The target was a DUF386 domain-containing protein from Bacillota.

Target sequence: MYFDNLNNLTPNDISHFADGIAKCLNYAKNNDLASFPCGHYEIDGDNVYLNIMEFETVPVEEKGWEAHRRFLDIHFILKGAEQIDVNFTPNMKPLNYLEANDFETFSGTANGTIFLKENDFLICYPTDAHRPGIAPEKPERIKKAMFKVAI

Starting minibinder sequence: MKPRTERLEDYEIIFEGNEALVVDLRNGSFALKISLYDDGSFKFIEYGSYYVDEEIREEVAKRLREFVEELKK

Modelled complex:
């Protein structure tokens, strides 16, 4: 997994990421995503895309653990704050795998906790189990870009 | 027992055992899992950055109870 703020990255820094990730980070630098309507946006067809969404964060006990086998995630905060708990899939107990949706669920405990604010991003690779959407304190409505990159 | 798939508005619901898995058909996202316990209570777990309306949650919970009762026959 990789955690940073987009404003800490130069064009040269971005060029060292894998091509699909670099496309996403450049897309975020070149567009005011916070002003985009919620919806689906393609960067490179079905291989590199994003969803812009607004939702209310909730207490940790209402959120589940997930990972994806065929895509990596880039969680990008546009407005507000999000807590994402993390671990690695070998440390987790697998529950369900929805193959058609590339969605695996788990039970377990956090090995780490990440607090994201505006322009923070977290890259979750297939072995990065994550529990997103958690309110750091009080529930609040946040805006987020969820990038997907095919592996 | 085979999973049973049903449609509710823009959601697909997959019933298996004592659980219902809710998928948003507009984007294919797994949104919610509902579990029915032996004491008749439900547990709701949200996934990803997504929220399922209370009315949908209630209808899925109702259908899950019916599904579980069918399995007992």
């Amino acid at each position: 997994m990789y955690f940073d703020n987009l404003n800490n990255l130069t064009p040269n820094d971005i060029s060292h990421f894998a091509d699909g990730i670099a496309k996403c980070l450049n897309y975020a630098k070149n567009n005011d995503l916070a002003s985009f309507p919620c919806g689906h946006y393609e960067i490179d067809g079905d291989n590199v895309y994003l969803n812009i969404m607004e939702f209310e964060t909730v207490p940790v006990e209402e959120k589940g653990w997930e990972a994806h086998r065929r895509f990596l995630d880039i969680h990008f905060i546009l407005k507000g704050a999000e807590q994402i708990d993390v671990n690695f899939t070998p440390n987790m107990k697998p529950l369900n795998y929805l193959e058609a949706n590339d969605f695996e669920t788990f039970s377990g405990t956090a090995n780490g906790t990440i607090f994201l604010k505006e322009n923070d991003f977290l890259i979750c690779y297939p072995t990065d189990a994550h529990r997103p959407g958690i309110a750091p304190e009080k529930p609040e409505r946040i805006k987020k870009a969820m990038f997907k990159v095919a592996i | 027992m085979k999973p049973r798939t049903e449609r509710l508005e823009d959601y697909e619901i997959i019933f298996e055992g004592n659980e219902a898995l809710v998928v948003d058909l507009r984007n294919g996202s797994f949104a919610l899992k509902i579990s029915l316990y032996d004491d008749g209570s439900f547990k709701f777990i949200e996934y990803g950055s997504y929220y399922v309306d209370e009315e949908i949650r209630e209808e899925v919970a109702k259908r899950l109870r019916e599904f579980v009762e069918e399995l007992k026959k």

All structures were computed models of the complex, and all binding outcomes were predictions drawn from them rather than measurements.

## Mutant 1

After the binder received alanine in place of Glu19 and aspartate in place of Tyr47, its predicted affinity was far lower. The starting design remained the parent sequence, the best so far. Tyr47, in a binder loop, had rested against the target's Gly64, Trp65, Phe103 and Thr105, whereas Glu19 had made no stable contact. A small, charged aspartate probably suited this aromatic patch poorly, but the mutant could not be reliably positioned on the target.

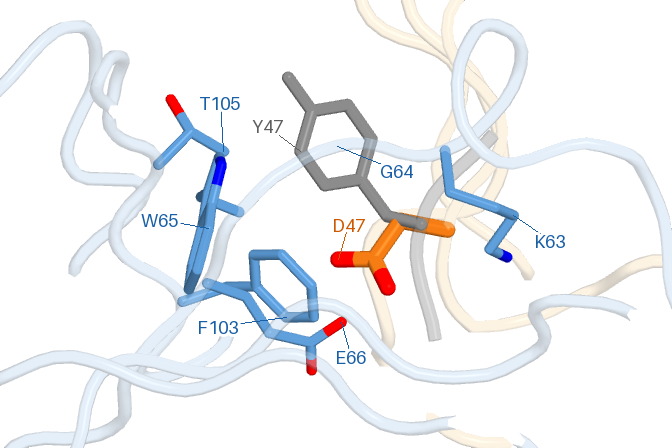
Aspartate in place of Tyr47, overlaid on the parent's pose near target Trp65 and Phe103, with the old side chain gray, the new one orange and target residues blue. Throughout, dashed lines are the polar contacts of just the one model drawn; only those that persist from model to model count as bonds in the text.

## Mutant 2

Arginine in place of Glu19, with tyrosine in place of Glu46, was predicted to be highly unfavorable and was discarded. Glu46, on the binder's fifth strand, had formed backbone hydrogen bonds with target Glu62 and Gly64 and lain against Lys63. A bulky ring might have disturbed this pairing, although no dependable model emerged and the charge reversal at position 19 could equally have been responsible.

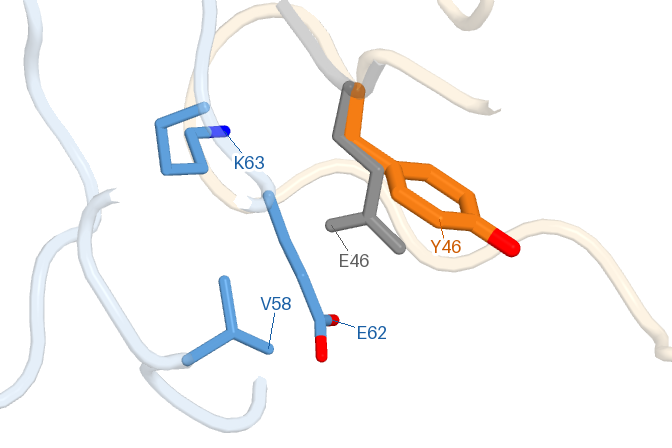
Tyrosine in place of Glu46, overlaid on the parent's pose beside target Val58, Glu62 and Lys63.

## Mutant 3

Proline in place of Phe30 and leucine in place of Glu46 made predicted binding about the same, so the parent sequence was retained. Leu46 preserved the backbone pairing, removed a negative charge near target Glu62 and reached Val58. Pro30, on the binder's fourth strand, kept target Phe103 and met Asn101 but gave up Leu98 and Thr105, while binder Tyr47 lost contact with Trp65. Gains and losses may have cancelled.

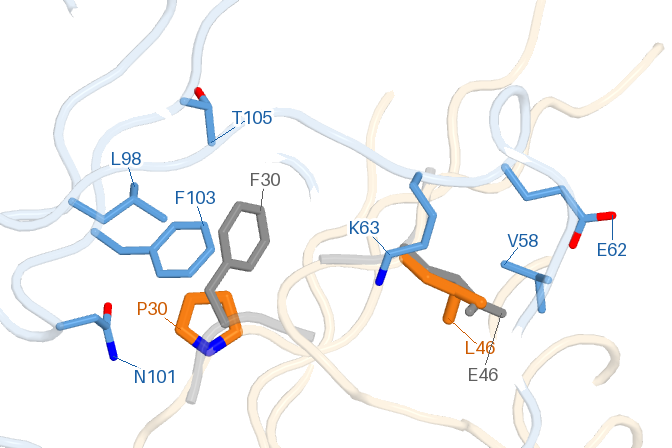
Leucine in place of Glu46 and proline in place of Phe30, with target Val58, Glu62, Leu98 and Phe103.

## Mutant 4

With threonine in place of Phe44 and lysine in place of Ser49, modelled target engagement fell far below that of the parent sequence, which was kept. Ser49, in a binder loop, had lain against target Met53 and Phe55 and hydrogen-bonded to Lys144, which a lysine might repel. Phe44 had only grazed target Glu62 but may have supported the binder's fold. No reliable arrangement was found to distinguish these explanations.

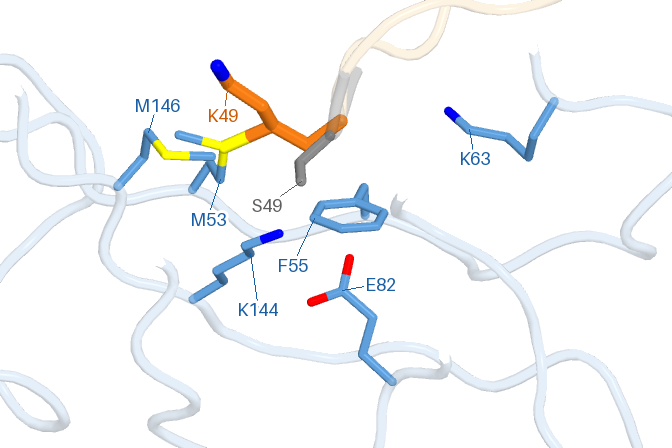
Lysine in place of Ser49, near target Met53, Phe55 and Lys144.

## Mutant 5

After the introduction of valine in place of Ile14 and lysine in place of Glu46, predicted affinity was essentially unchanged, and neither was adopted. Lys46 retained the backbone pairing and formed a salt bridge with target Glu62, though it no longer lay against Lys63. Binder Tyr50 gained contact with target Met53, and position 14 stayed off the interface. Charge complementarity at position 46 apparently offered little by itself.

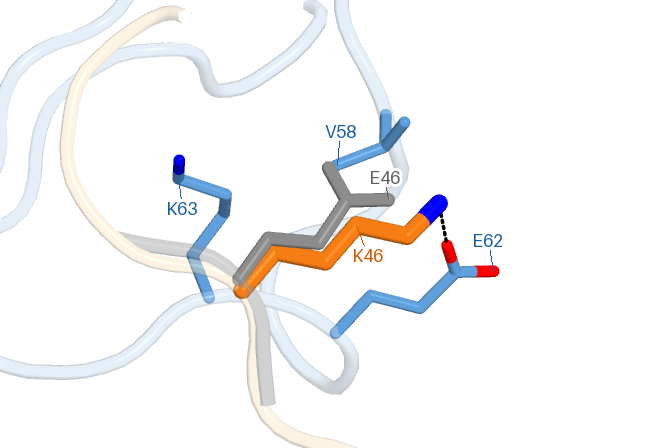
Lysine in place of Glu46, beside target Val58, Glu62 and Lys63.

## Mutant 6

Aspartate in place of Glu19, with leucine in place of Tyr47, was computed to be very unfavorable and was rejected. Although hydrophobic, leucine lacked the broad, flat ring that had spanned target Gly64, Trp65, Phe103 and Thr105. This suggested a need for aromatic shape, but the complex was too uncertain to inspect and position 19 had again changed too.

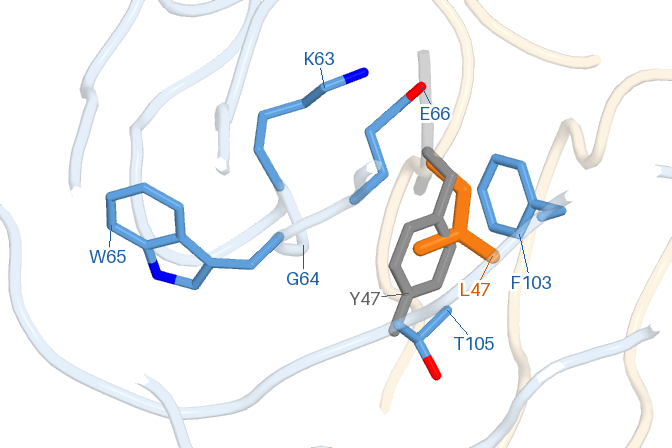
Leucine in place of Tyr47, near target Gly64, Trp65, Phe103 and Thr105.

## Mutant 7

Histidines in place of both Phe30 and Phe44 made predicted binding much weaker, leaving the parent sequence unchanged. Phe30 had covered target Leu98, Phe103 and Thr105, a largely nonpolar surface where a polar ring might be costly to bury. Without a credible model, that effect could not be separated from the loss of Phe44.

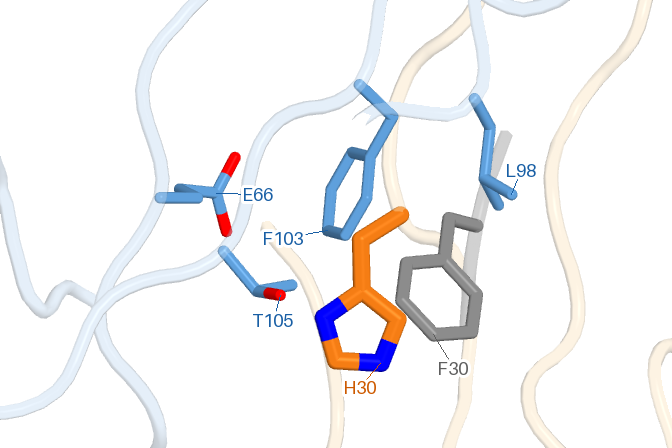
Histidine in place of Phe30, near target Leu98, Phe103 and Thr105.

## Mutant 8

With valine in place of Phe30 and serine in place of Tyr47, predicted engagement was greatly reduced, and the mutant was set aside. Both original rings had contacted target Phe103 and Thr105. Shrinking them together plausibly left this surface uncovered, and no well-defined complex was obtained.

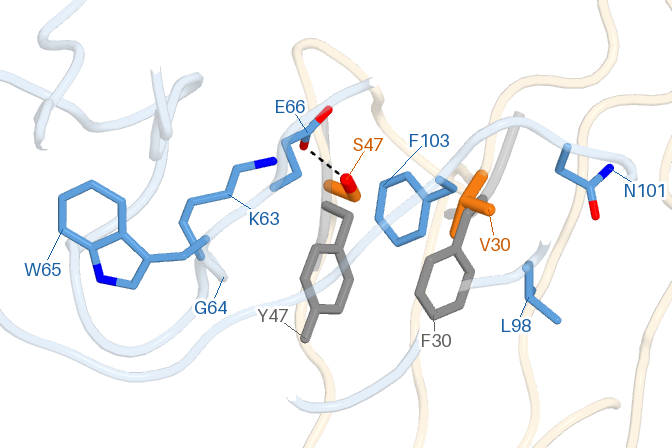
Serine in place of Tyr47 and valine in place of Phe30, near target Trp65, Leu98 and Phe103.

## Mutant 9

After the single substitution of phenylalanine in place of Ile45, predicted affinity was lower, and isoleucine was kept. This residue of the binder's fifth strand had only brushed target Glu61 through Gly64. The larger ring may have crowded the adjacent backbone pairing, though the mutant's placement was too uncertain to show this.

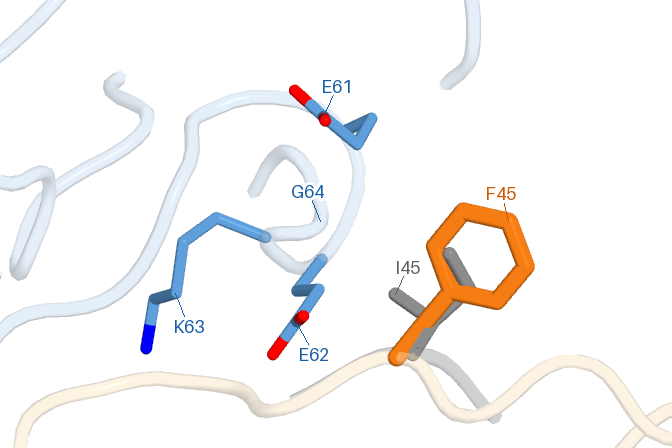
Phenylalanine in place of Ile45, alongside target Glu61 through Gly64.

## Mutant 10

Phenylalanine in place of Arg26, with asparagine in place of Gly28, was predicted to be favorable, and this mutant became the parent sequence. Gly28, on the binder's fourth strand, had bonded to target Asn101 through its backbone, whereas Asn28 offered an amide side chain for hydrogen bonding to that residue. Neither residue at loop position 26 held a stable contact. The contacts pointed toward Asn28, but its contribution was not isolated.

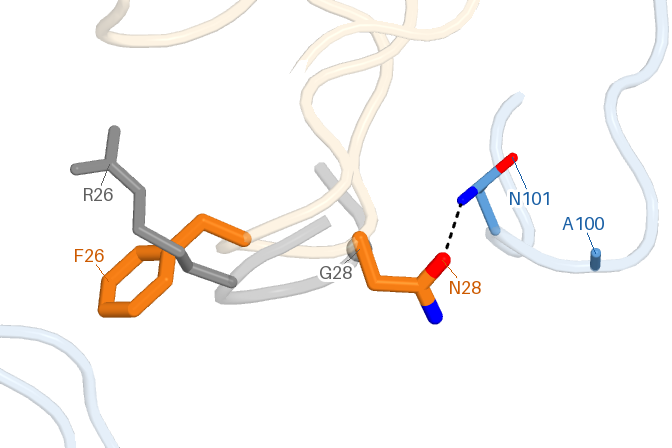
Asparagine in place of Gly28 and phenylalanine in place of Arg26, with target Ala100 and Asn101.

## Mutant 11

Leucine in place of Glu46 and histidine in place of Tyr50 made predicted binding stronger, and both were carried forward. Leu46 again kept the backbone bonds to target Glu62 and Gly64, relieved the like-charge pairing and added nonpolar contact with Val58. Position 50 had no persistent contact before or after. This fitted the idea that Pro30 had masked a benefit in mutant 3, although His50 may also have contributed.

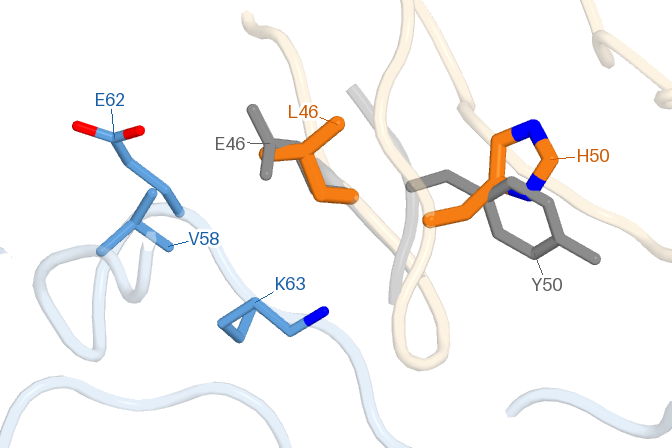
Leucine in place of Glu46 and histidine in place of Tyr50, with target Val58, Glu62 and Lys63.

## Mutant 12

With leucine in place of Phe30 as the only substitution, modelled engagement improved, giving a new parent sequence. Leu30 retained target Leu98 and Phe103 but relinquished Thr105, and binder Asn28 now nestled against target Asn101. The smaller, still hydrophobic side chain may have let this strand settle more closely. Position 30 evidently did not require a ring.

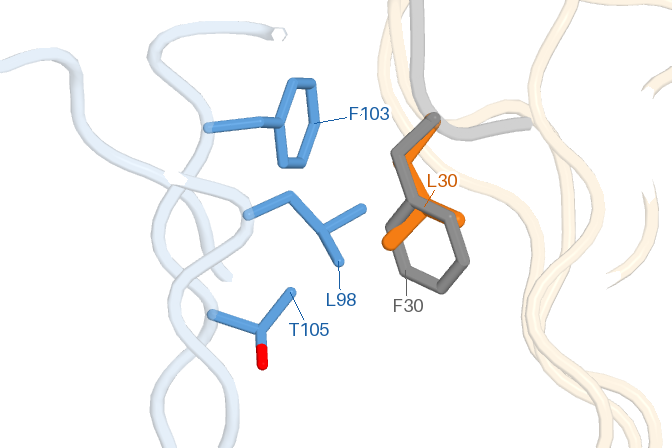
Leucine in place of Phe30, beside target Leu98, Phe103 and Thr105.

## Mutant 13

After the introduction of aspartate in place of Ser49, predicted affinity was about the same, and serine was retained. In this parent sequence, Ser49 had simply rested on target Met53 and Phe55. Asp49 kept those contacts and formed a salt bridge with Lys144, but also approached target Glu82, so repulsion may have offset the attraction.

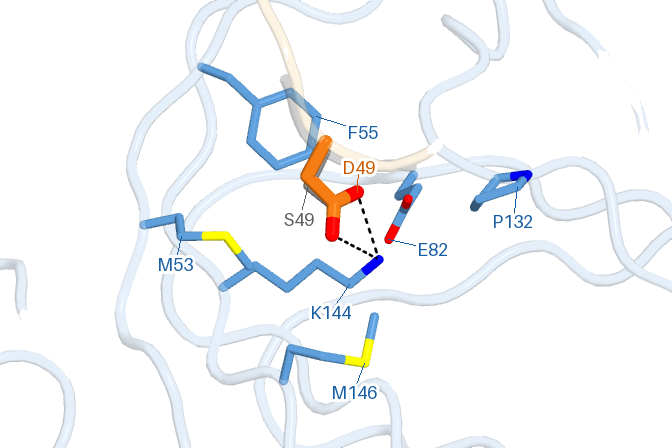
Aspartate in place of Ser49, among target Met53, Phe55, Glu82 and Lys144.

## Mutant 14

Threonine in place of Ile45, with asparagine in place of Ser49, had no appreciable predicted effect and was not adopted. Thr45, branched and compact like isoleucine, still only skimmed target Glu62 through Gly64. Asn49 kept Met53 and Phe55 and hydrogen-bonded to target Lys144. As with aspartate, engaging that lysine brought no evident gain.

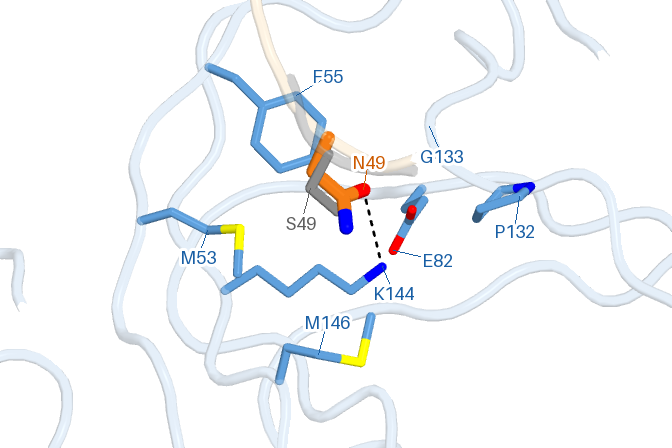
Asparagine in place of Ser49, among target Met53, Phe55 and Lys144.

## Mutant 15

Arginines in place of both Glu19 and Leu30 made predicted binding far weaker and were discarded. Arg30 would have brought a charge to target Leu98 and Phe103, where leucine had made hydrophobic contact, and no trustworthy complex was found. Glu19 had only grazed target Asn96, yet every mutant altering it had fared badly, so a role for it could not be excluded.

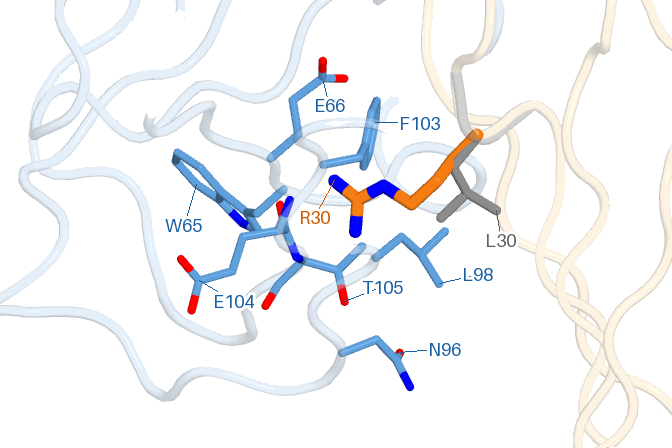
Arginine in place of Leu30, overlaid on the parent's pose near target Leu98 and Phe103.

## Mutant 16

With serine in place of Asn28 and leucine in place of Ser29, predicted engagement was reduced, and the parent sequence stood. Ser28 kept a hydrogen bond to target Asn101 but lost the close fit against it, while Leu29 contacted target Phe103 as serine had. Either the shorter residue at 28 or the added bulk at 29 could have accounted for the decline.

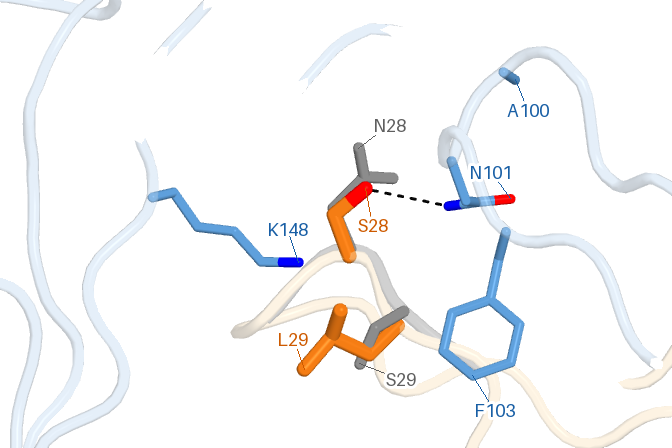
Serine in place of Asn28 and leucine in place of Ser29, near target Asn101 and Phe103.

## Mutant 17

After the binder received glutamine in place of Val23 and tryptophan in place of Ser29, predicted affinity was far lower, and both were rejected. Gln23, like valine, made only glancing contact with target Leu98 and Asn101. Trp29 met target Met53 instead of Phe103. Binder Asn28 gained a backbone bond to Asn101, but binder Leu21 and Lys33 both lost target Asn96, suggesting that the large ring had displaced the binder's sheet.

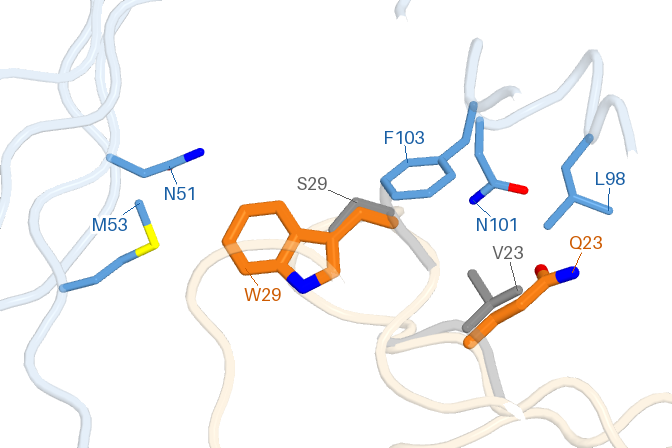
Tryptophan in place of Ser29 and glutamine in place of Val23, with target Met53, Leu98, Asn101 and Phe103.

## Mutant 18

Glutamine in place of Phe26, with threonine in place of Asn28, was predicted to be roughly neutral and was not carried forward. Gln26 lost a marginal contact with target Gly39 and His40. Thr28 bonded to target Asn101 through the backbone, without asparagine's close fit. That fit therefore seemed dispensable, casting some suspicion on Leu29 in mutant 16.

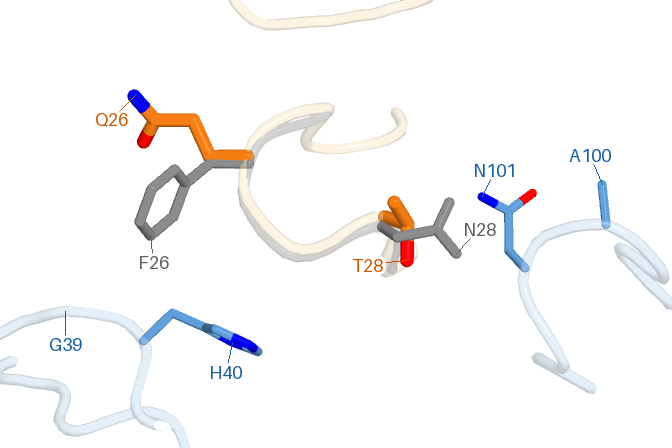
Threonine in place of Asn28 and glutamine in place of Phe26, with target Gly39, His40 and Asn101.

## Mutant 19

Phenylalanine in place of Leu21 and serine in place of Tyr51 made predicted binding stronger, and both were adopted. Phe21, on the binder's third strand, presented a broader face to the same target residues, Asn96 and Leu98, and binder Val23 came to rest on target Asn101. Ser51 hydrogen-bonded to the backbone of target Glu56, whereas tyrosine had made no lasting contact. Either substitution could have produced the gain.

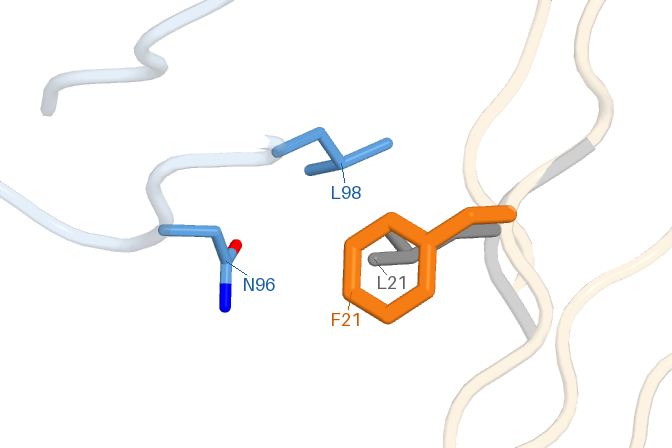
Phenylalanine in place of Leu21, beside target Asn96 and Leu98.

## Final design and target preferences

Mutant 19 was the best design overall, with a confidently modelled interface and far better predicted binding than the start. It carried Phe21, Phe26, Asn28, Leu30, Leu46, His50 and Ser51 as its substitutions.

Final sequence: MKPRTERLEDYEIIFEGNEAFVVDLFNNSLALKISLYDDGSFKFILYGSHSVDEEIREEVAKRLREFVEELKK

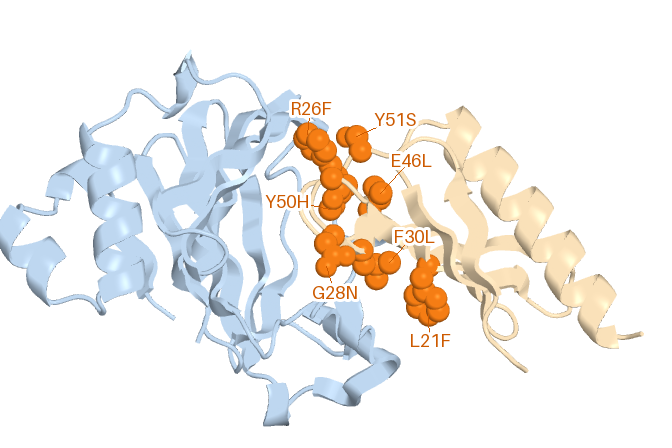
The final complex, with the target pale blue, the binder pale orange and side chains differing from the start as orange spheres.

The predictions favored nonpolar cover over the target's Leu98 and Phe103, supplied by binder Phe21 and Leu30, with Leu30 the only improvement isolated. Binder Tyr47 remained against target Trp65, Phe103 and Thr105, and no mutant replacing it held up. Position 46 favored a leucine that reached target Val58 while preserving backbone bonds to Glu62 and Gly64, and binder Gly48 added backbone bonds to Lys63 and Glu66. Around these, the models favored compact polar residues: asparagine or threonine at 28 toward target Asn101, serine, aspartate or asparagine at 49 toward Lys144, and serine at 51 toward Glu56. Binder Lys33 added a hydrogen bond to target Asn96.

The predictions disfavored phenylalanine at binder position 45, and new salt bridges brought no evident advantage. Less certainly, because these substitutions came in pairs, they argued against bulk at 29, tyrosine at 46, polar or charged residues at 30, lysine at 49, and replacement of Glu19, Phe44 or Tyr47.